Student: Which surface of the target does this nanobody cover?

Tutor: A mostly helical patch, mixing acidic side chains with leucines and tyrosines, on a DUF3791 domain-containing protein from unclassified Adlercreutzia. All structures and outcomes here are computed, with no experiments behind them.

Student: The target reads: MDRQREITYMQVRMARCAMRTWDATLSQVSQRFAKYDVTAYIEQNYDLLHLEGDEAVFEDVAAYVNRREAEEHAQAR

The starting nanobody reads: QVQLVESGGGLVQAGGSLRLSCAASGSTSSISAMGWYRQAPGKQRDFLAVIRPSGRTGYADSVKGRFTISRDNAKNTAYLQMNSLKVEDTAVYYCAAPSRSSSPQPYWGQGTQVTVSS

Computed backbone of the complex, before any changes:
């Protein structure tokens, strides 16, 4: 119970960070998160992420998204 | 694109110490956190400790005070110093790091066996 709630809470806080940092709507963030499996990333890496504040965790999430985008573009060539 | 290789496992008497190493290779600029888990036979893989690039650390309650995680960023290596070992610490120990590739799953090492005898 508490662990799954904490994971969900982190997922919500990262969406809020994305809205601010990417200057994006919740809809845009939700679509991008779904495209790159960001909720799964947070869930599967929760133990490795949860000790830091929101900005540090979001740096990790953003780096993951950026890498996924770069790999997608390389494949599309 | 990142490989994690654990070393330093072995047989040790209860009350003893071991130091595990996890060397990362490949595209190591993508490594942010490094963590340790363990899995005893028939049990789930349990989180033990994590260290961030800032040096901030966290520990599972079961090992707090006995285990210390550290890292050498120049060598892309994390260490787990395990003191006051108990028979129940017997497990395969795994290193993990968040992936920044095509998969949400962490990078995992192959594991190193730690056996604590009475």
């Amino acid at each position: 119970m508490d662990r799954q709630r904490e994971i969900t809470y982190m997922q919500v806080r990262m969406a809020r960070c994305a809205m601010r940092t990417w200057d994006a709507t919740l809809s845009q963030v939700s679509q991008r998160f779904a495209k790159y499996d960001v909720t799964a990333y947070i869930e599967q890496n929760y133990d490795l992420l949860h000790l830091e504040g929101d900005e540090a965790v979001f740096e990790d999430v953003a780096a993951y998204v950026n890498r996924r985008e770069a790999e997608e573009h390389a494949q599309a060539r | 694109q990142v490989q994690l290789v654990e070393s330093g496992g072995g047989l040790v008497q209860a009350g003893g110490s071991l130091r595990l190493s996890c060397a990362a290779s490949g595209s190591t600029s993508s490594i942010s956190a490094m963590g340790w888990y363990r899995q005893a036979p028939g049990k789930q893989r349990d989180f033990l400790a994590v260290i961030r690039p800032s040096g901030r650390t966290g520990y599972a309650d079961s090992v707090k005070g006995r285990f210390t995680i550290s890292r050498d960023n120049a060598k892309n290596t994390a260490y787990l110093q395990m003191n006051s070992l108990k028979v129940e610490d017997t497990a395969v120990y795994y290193c993990a790091a968040p992936s920044r590739s095509s998969s949400p799953q962490p990078y995992w090492g192959q594991g190193t066996q730690v056996t604590v005898s009475s």

Numbering is sequential along each chain, not by an antibody scheme. The first step makes P98L and S99A in the binder's CDR3 loop. What happens?

Tutor: P98 rests against target Y41 and L48, while S99 only grazes the surface. The pair is predicted to be advantageous and enters the parent sequence, the best design so far, on which each step builds and against which it is judged. L98 meets target N45, L48 and L49, while A99 has no lasting contact. Leucine probably fills a hydrophobic patch, though this step cannot separate the substitutions.

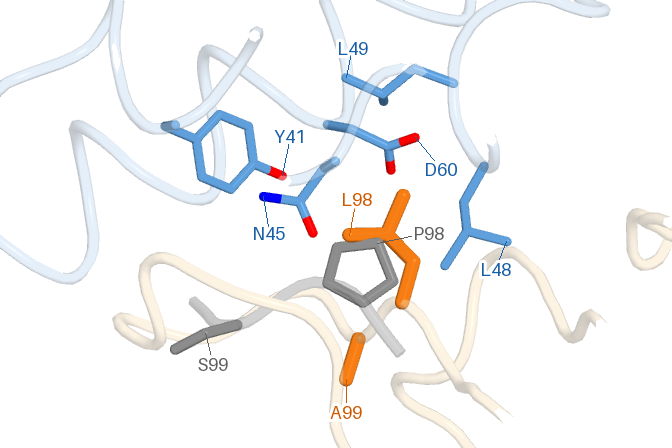
P98L and S99A near target Y41, N45, L48 and L49, with old side chains gray, new ones orange and target residues blue. Only one of the repeated predictions is pictured each time, with dashes for its possible hydrogen bonds; the text follows the consensus of the predictions, so the two can differ.

Student: What about S101L, Q105E and P106I, also in CDR3?

Tutor: S101 skims target Y64 and R67, Q105 contacts Q44, and P106 lies on N45 and L48. The combination is predicted to be severely damaging. E105 gains a salt bridge to target R67, but binder S102 and P104 lose their hydrogen bonds, suggesting a displaced loop.

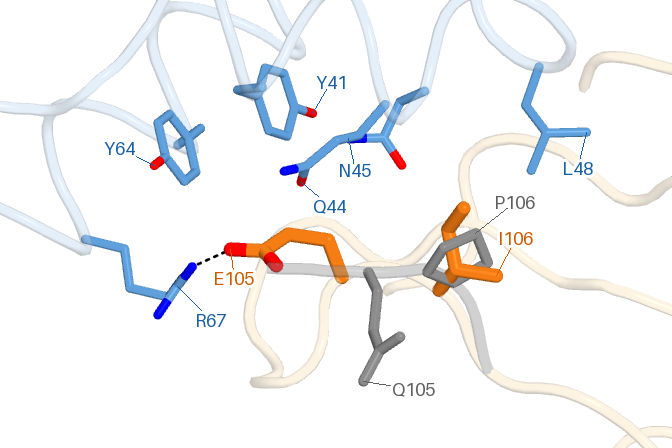
Q105E and P106I near target Q44, L48 and R67, with the old binder laid onto the new pose.

Student: And S101D with P106R?

Tutor: These replace the same lightly engaged serine and the proline on target N45 and L48, a change predicted to be damaging. R106 hydrogen bonds to target Q44 and N45, yet binder framework residue Y37 leaves target D47, which may outweigh that gain.

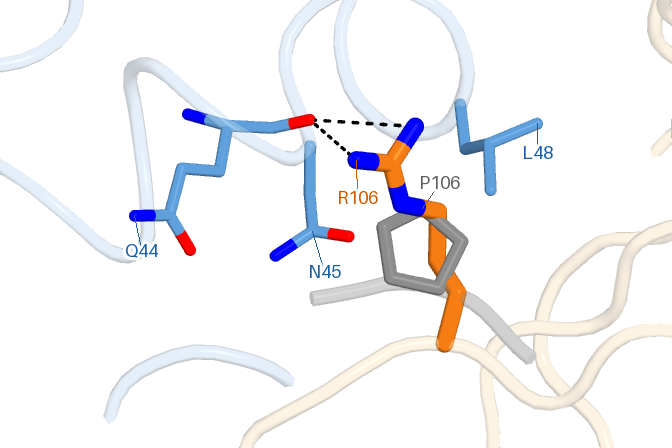
P106R beside target Q44, N45 and L48.

Student: How do A33H in CDR1, V50L in CDR2 and R100K in CDR3 fare?

Tutor: A33 brushes target L48, V50 touches L48 and L51, and R100 forms salt bridges with E59 and D60. Together the substitutions are predicted to be damaging. H33 bonds to target E52 and L50 keeps valine's partners, but K100 loses both bridges, one plausible cost.

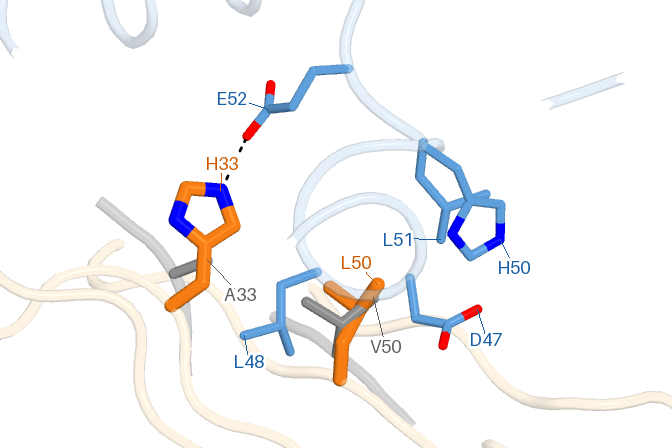
V50L and A33H near target L48, L51 and E52.

Student: Suppose the binder takes R100Q and P106G?

Tutor: Giving up arginine on the target's acidic pair and proline on its N45 and L48 is predicted to be damaging. Q100 retains only target A63, and G106 hardly reaches N45. Lost charge pairing and a looser loop could both contribute.

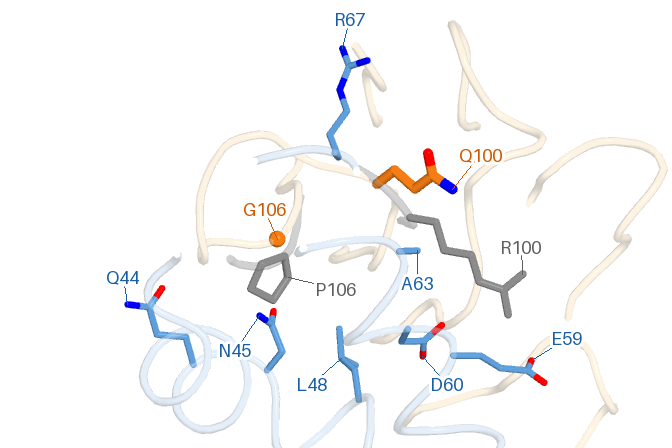
R100Q and P106G near target N45, E59, D60 and A63.

Student: What does A33H do alone?

Tutor: Alanine scarcely touches target L48, yet its replacement is predicted to be damaging. H33 reaches target L48, L49 and E52, but binder S32 and R52 lose hydrogen bonds to target D60 and L48, respectively. The ring seems to gain contacts at its neighbors' expense.

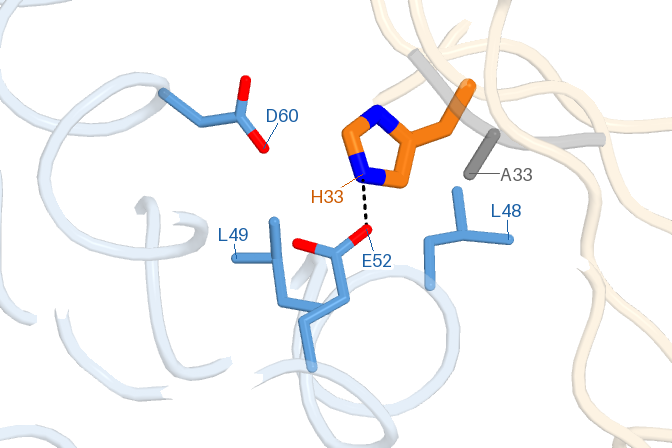
A33H among target L48, L49, E52 and D60.

Student: And R100K alone, keeping the charge?

Tutor: R100 spans target E59 and D60 and leans on A63. Lysine is predicted to be damaging. It lies against target R67 and bridges neither acid, so arginine's broad, forked tip probably matters beyond its charge.

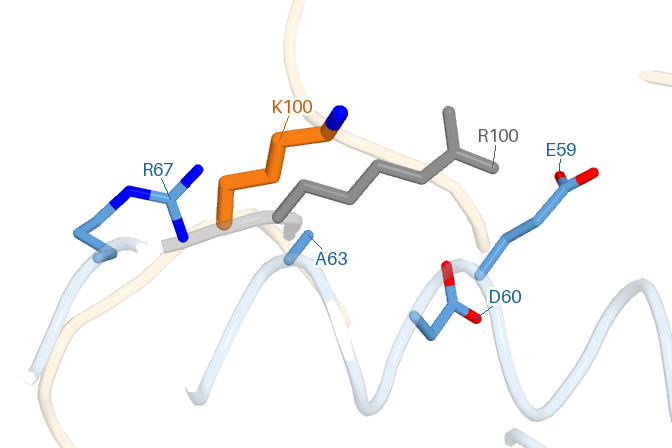
R100K with target E59, D60, A63 and R67.

Student: What follows from A33M, A96V and R100D?

Tutor: Both alanines, A96 being in CDR3, graze target L48, while R100 holds the acidic pair. This step is predicted to be highly damaging, and no reliable pose emerges. Aspartate may be repelled by target E59 and D60, and the enlarged side chains may add crowding.

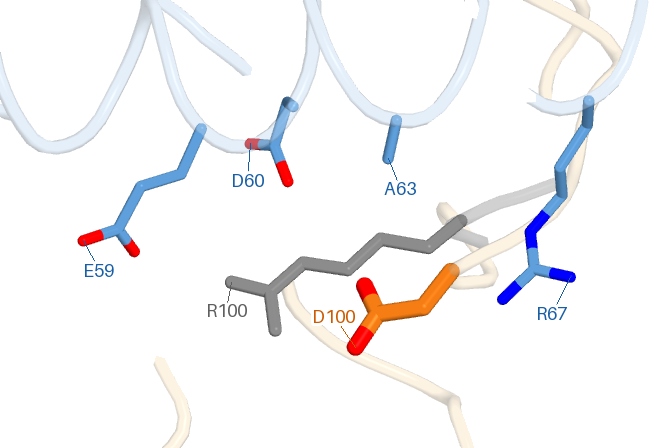
R100D near target E59 and D60, with the variant laid onto the earlier design's pose.

Student: How does L98V compare?

Tutor: L98 covers target N45, L48 and L49, and shortening it is predicted to be damaging. Valine reaches only L48, and binder R100 loses its bridge to target E59. Leucine's length apparently helps seat the loop.

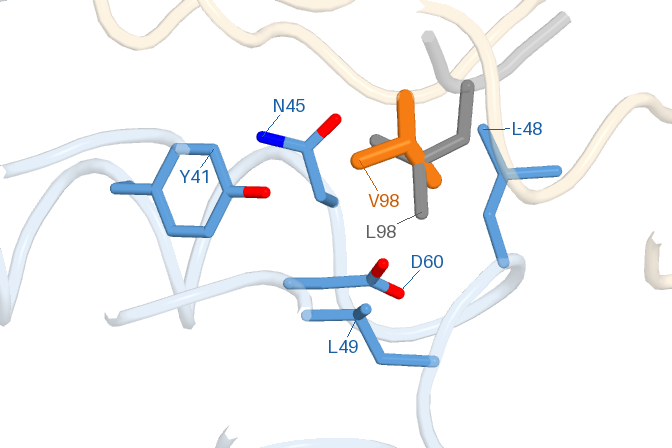
L98V beside target N45, L48 and L49.

Student: And L98F?

Tutor: In place of leucine on that same target patch, phenylalanine is predicted to be strongly damaging. There is no trustworthy pose to inspect, but the rigid ring may be too bulky for the space.

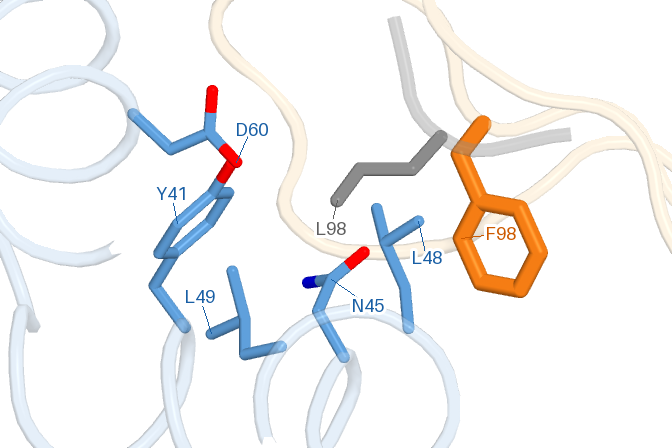
L98F beside target N45, L48 and L49.

Student: What about S32H in CDR1?

Tutor: S32 hydrogen bonds to target D60. Histidine there is predicted to be damaging. It only brushes D60, suggesting that the small hydroxyl suits the spacing better.

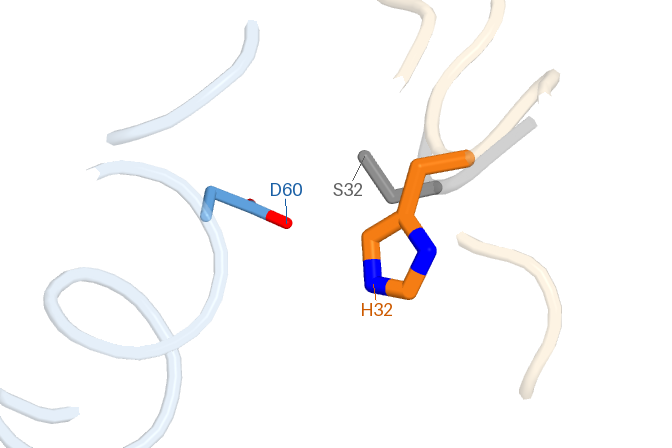
S32H next to target D60.

Student: What if two CDR3 prolines change, through P104Q and P106G?

Tutor: P104 bonds through its backbone to target N45, and P106 sits against N45 and L48. The prediction is that this is damaging. Q104 keeps that bond and adds target D37, Y41, Q44 and Y64 as partners, but G106 leaves L48. Lost packing or proline stiffness may cost more than glutamine adds.

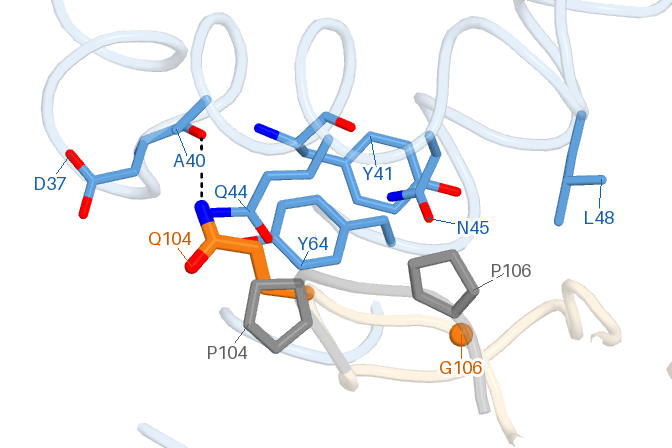
P104Q and P106G near target D37, Y41, N45 and L48.

Student: And A33S, L98A and S102L together?

Tutor: A33 skims target L48, L98 covers N45, L48 and L49, and S102 in CDR3 touches R67 and R68 while bonding to E71. The set is predicted to be damaging. S33 gains a bond to the target's L48 backbone, but A98 keeps only L48 and L102 merely rests on E71. Either loss could be responsible.

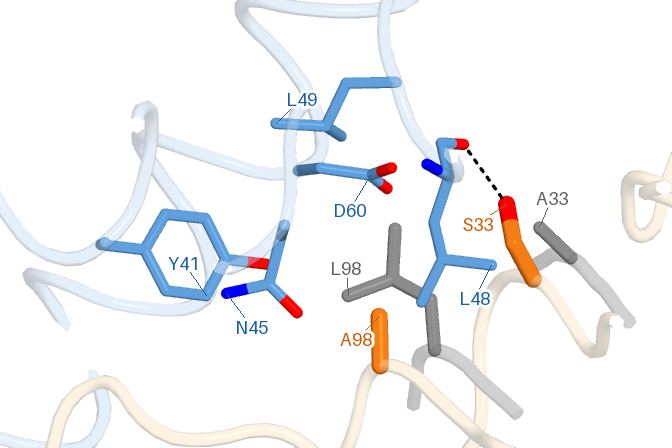
L98A and A33S near target N45, L48 and L49.

Student: What does A96L do?

Tutor: A96 makes only glancing contact with target L48. Leucine is predicted to be very damaging. It touches L48 just as faintly, and binder P106 slips off target N45. These contacts hardly explain so large an effect.

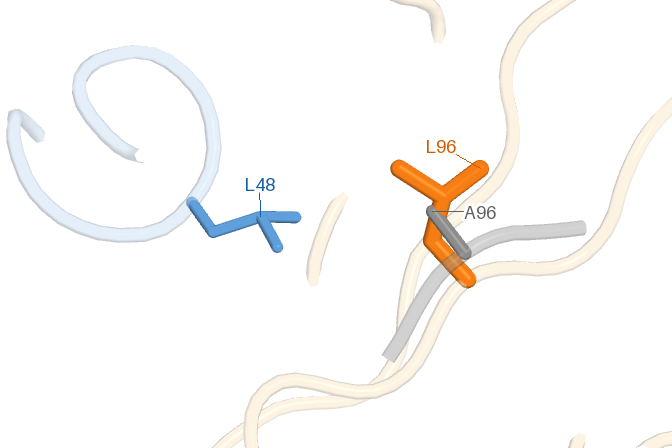
A96L next to target L48.

Student: How about T57S in CDR2, with S103R and Q105Y in CDR3?

Tutor: T57 grazes target L51, S103 grazes Y41 and Y64, and Q105 lies against Q44. The trio is predicted to be advantageous and joins the parent sequence. All three new residues touch the target only lightly. Binder P104 picks up target Y64, while binder R52 loses its bond to target L48, so the contacts give no clear reason.

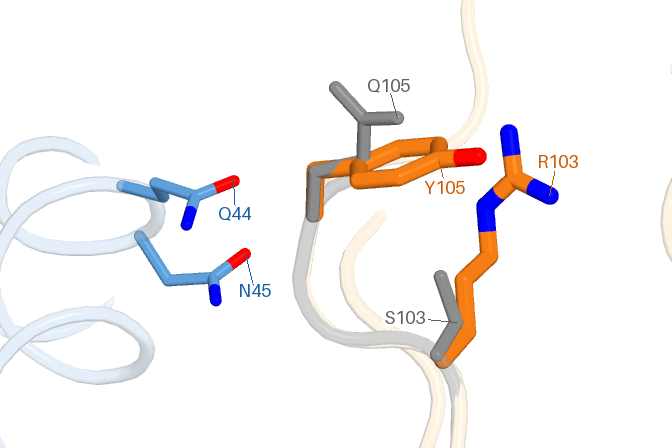
Q105Y and S103R with target Q44 and N45.

Student: And R52Y in CDR2?

Tutor: Binder R52 forms salt bridges with target E52 and D60. Tyrosine is predicted to be advantageous and is carried forward. It lies against target L48, L51 and E52 and hydrogen bonds to their backbone. A ring tipped with a hydroxyl likely suits this site, where leucines flank accessible backbone.

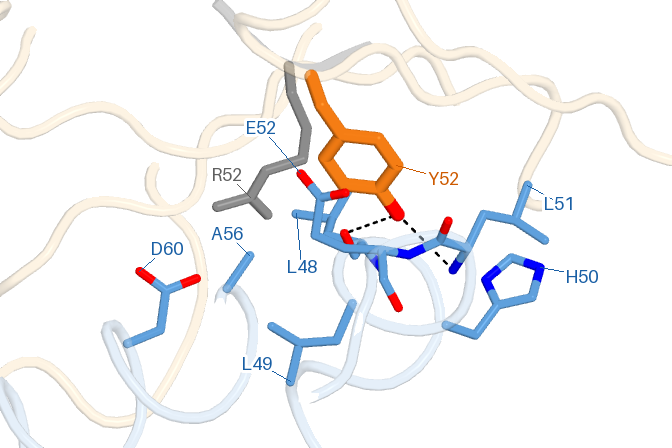
R52Y among target L48, L51, E52 and D60.

Student: What comes of Y52H, R56S and L98F?

Tutor: Y52 holds the target stretch just described, R56 in CDR2 bonds to the target's L51 backbone, and L98 covers N45, L48 and L49. Changing all three is predicted to be severely damaging, leaving no dependable pose. L98F did likewise alone, so the other two cannot be judged.

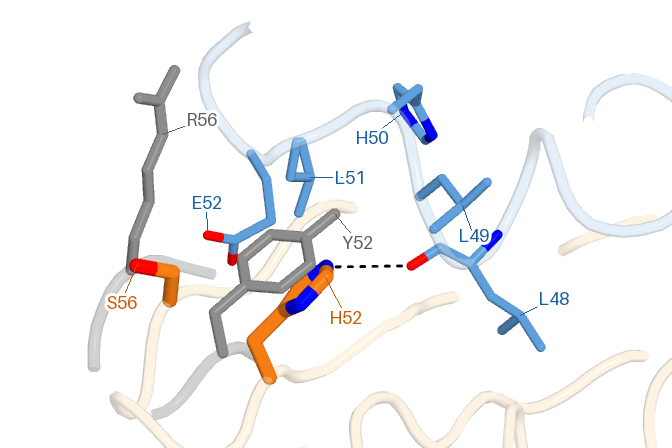
Y52H and R56S near target L48, L51 and E52.

Student: And Y52D with P104H?

Tutor: Y52 engages target L48, L51 and E52, and P104 meets N45 and Y64. This pair is predicted to be heavily damaging. H104 keeps proline's partners and adds target Y41, whereas D52 scarcely reaches target E52. Losing the ring and putting acid beside acid seems the likelier cause.

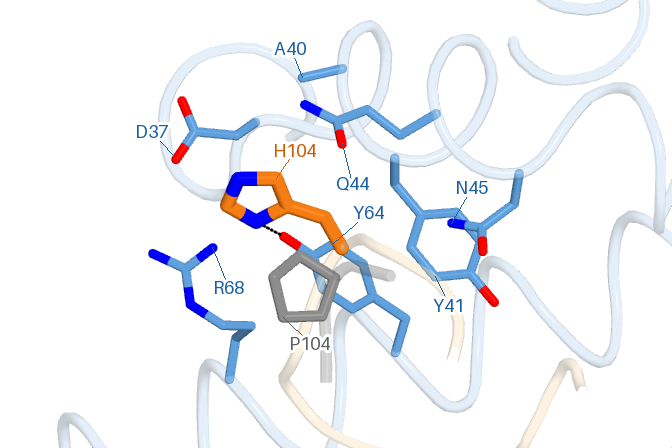
P104H near target Y41, N45 and Y64.

Student: What about the neutral Y52N?

Tutor: Taking tyrosine off target L48, L51 and E52 this way is predicted to be damaging. N52 bonds to and touches only target E52, which suggests that polarity cannot replace the ring's reach across the leucines.

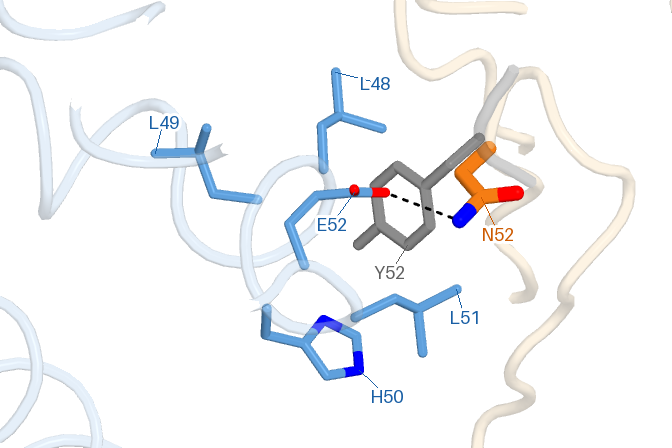
Y52N beside target L48, L51 and E52.

Student: Which design comes out best?

Tutor: The one carrying R52Y, T57S, P98L, S99A, S103R and Q105Y. It is predicted to be far better than the start, with a confidently modelled interface, and reads: QVQLVESGGGLVQAGGSLRLSCAASGSTSSISAMGWYRQAPGKQRDFLAVIYPSGRSGYADSVKGRFTISRDNAKNTAYLQMNSLKVEDTAVYYCAALARSSRPYPYWGQGTQVTVSS

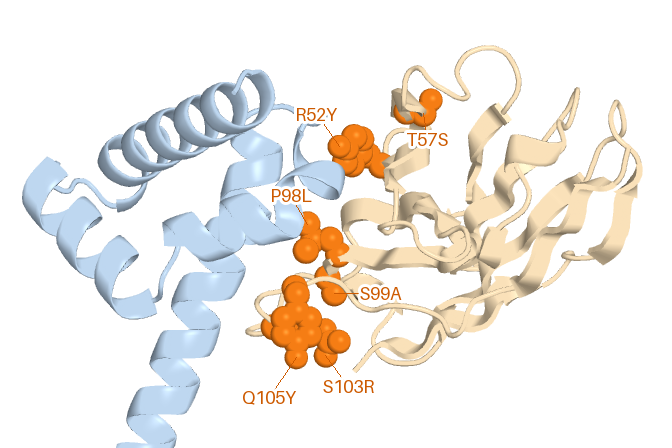
The final complex, with the target pale blue, the binder pale orange and side chains that differ from the start as orange spheres.

Student: So what does this target want from a binder?

Tutor: The predictions favor well-fitted packing around target L48, from tyrosine at binder position 52, which also bonds to target backbone, and leucine at 98. They favor arginine at 100 for target E59 and D60, and a small hydroxyl at 32 for D60. Binder Y37 and F47 on target D47, V50 on L48, R56 on L51, S102 on E71, and prolines 104 and 106 complete the modelled interface, though none is varied alone.

They disfavor bulk at binder positions 33 and 96, shorter or aromatic side chains at 98, small polar ones at 52, and even lysine at 100. New contacts tend not to pay when established ones are lost.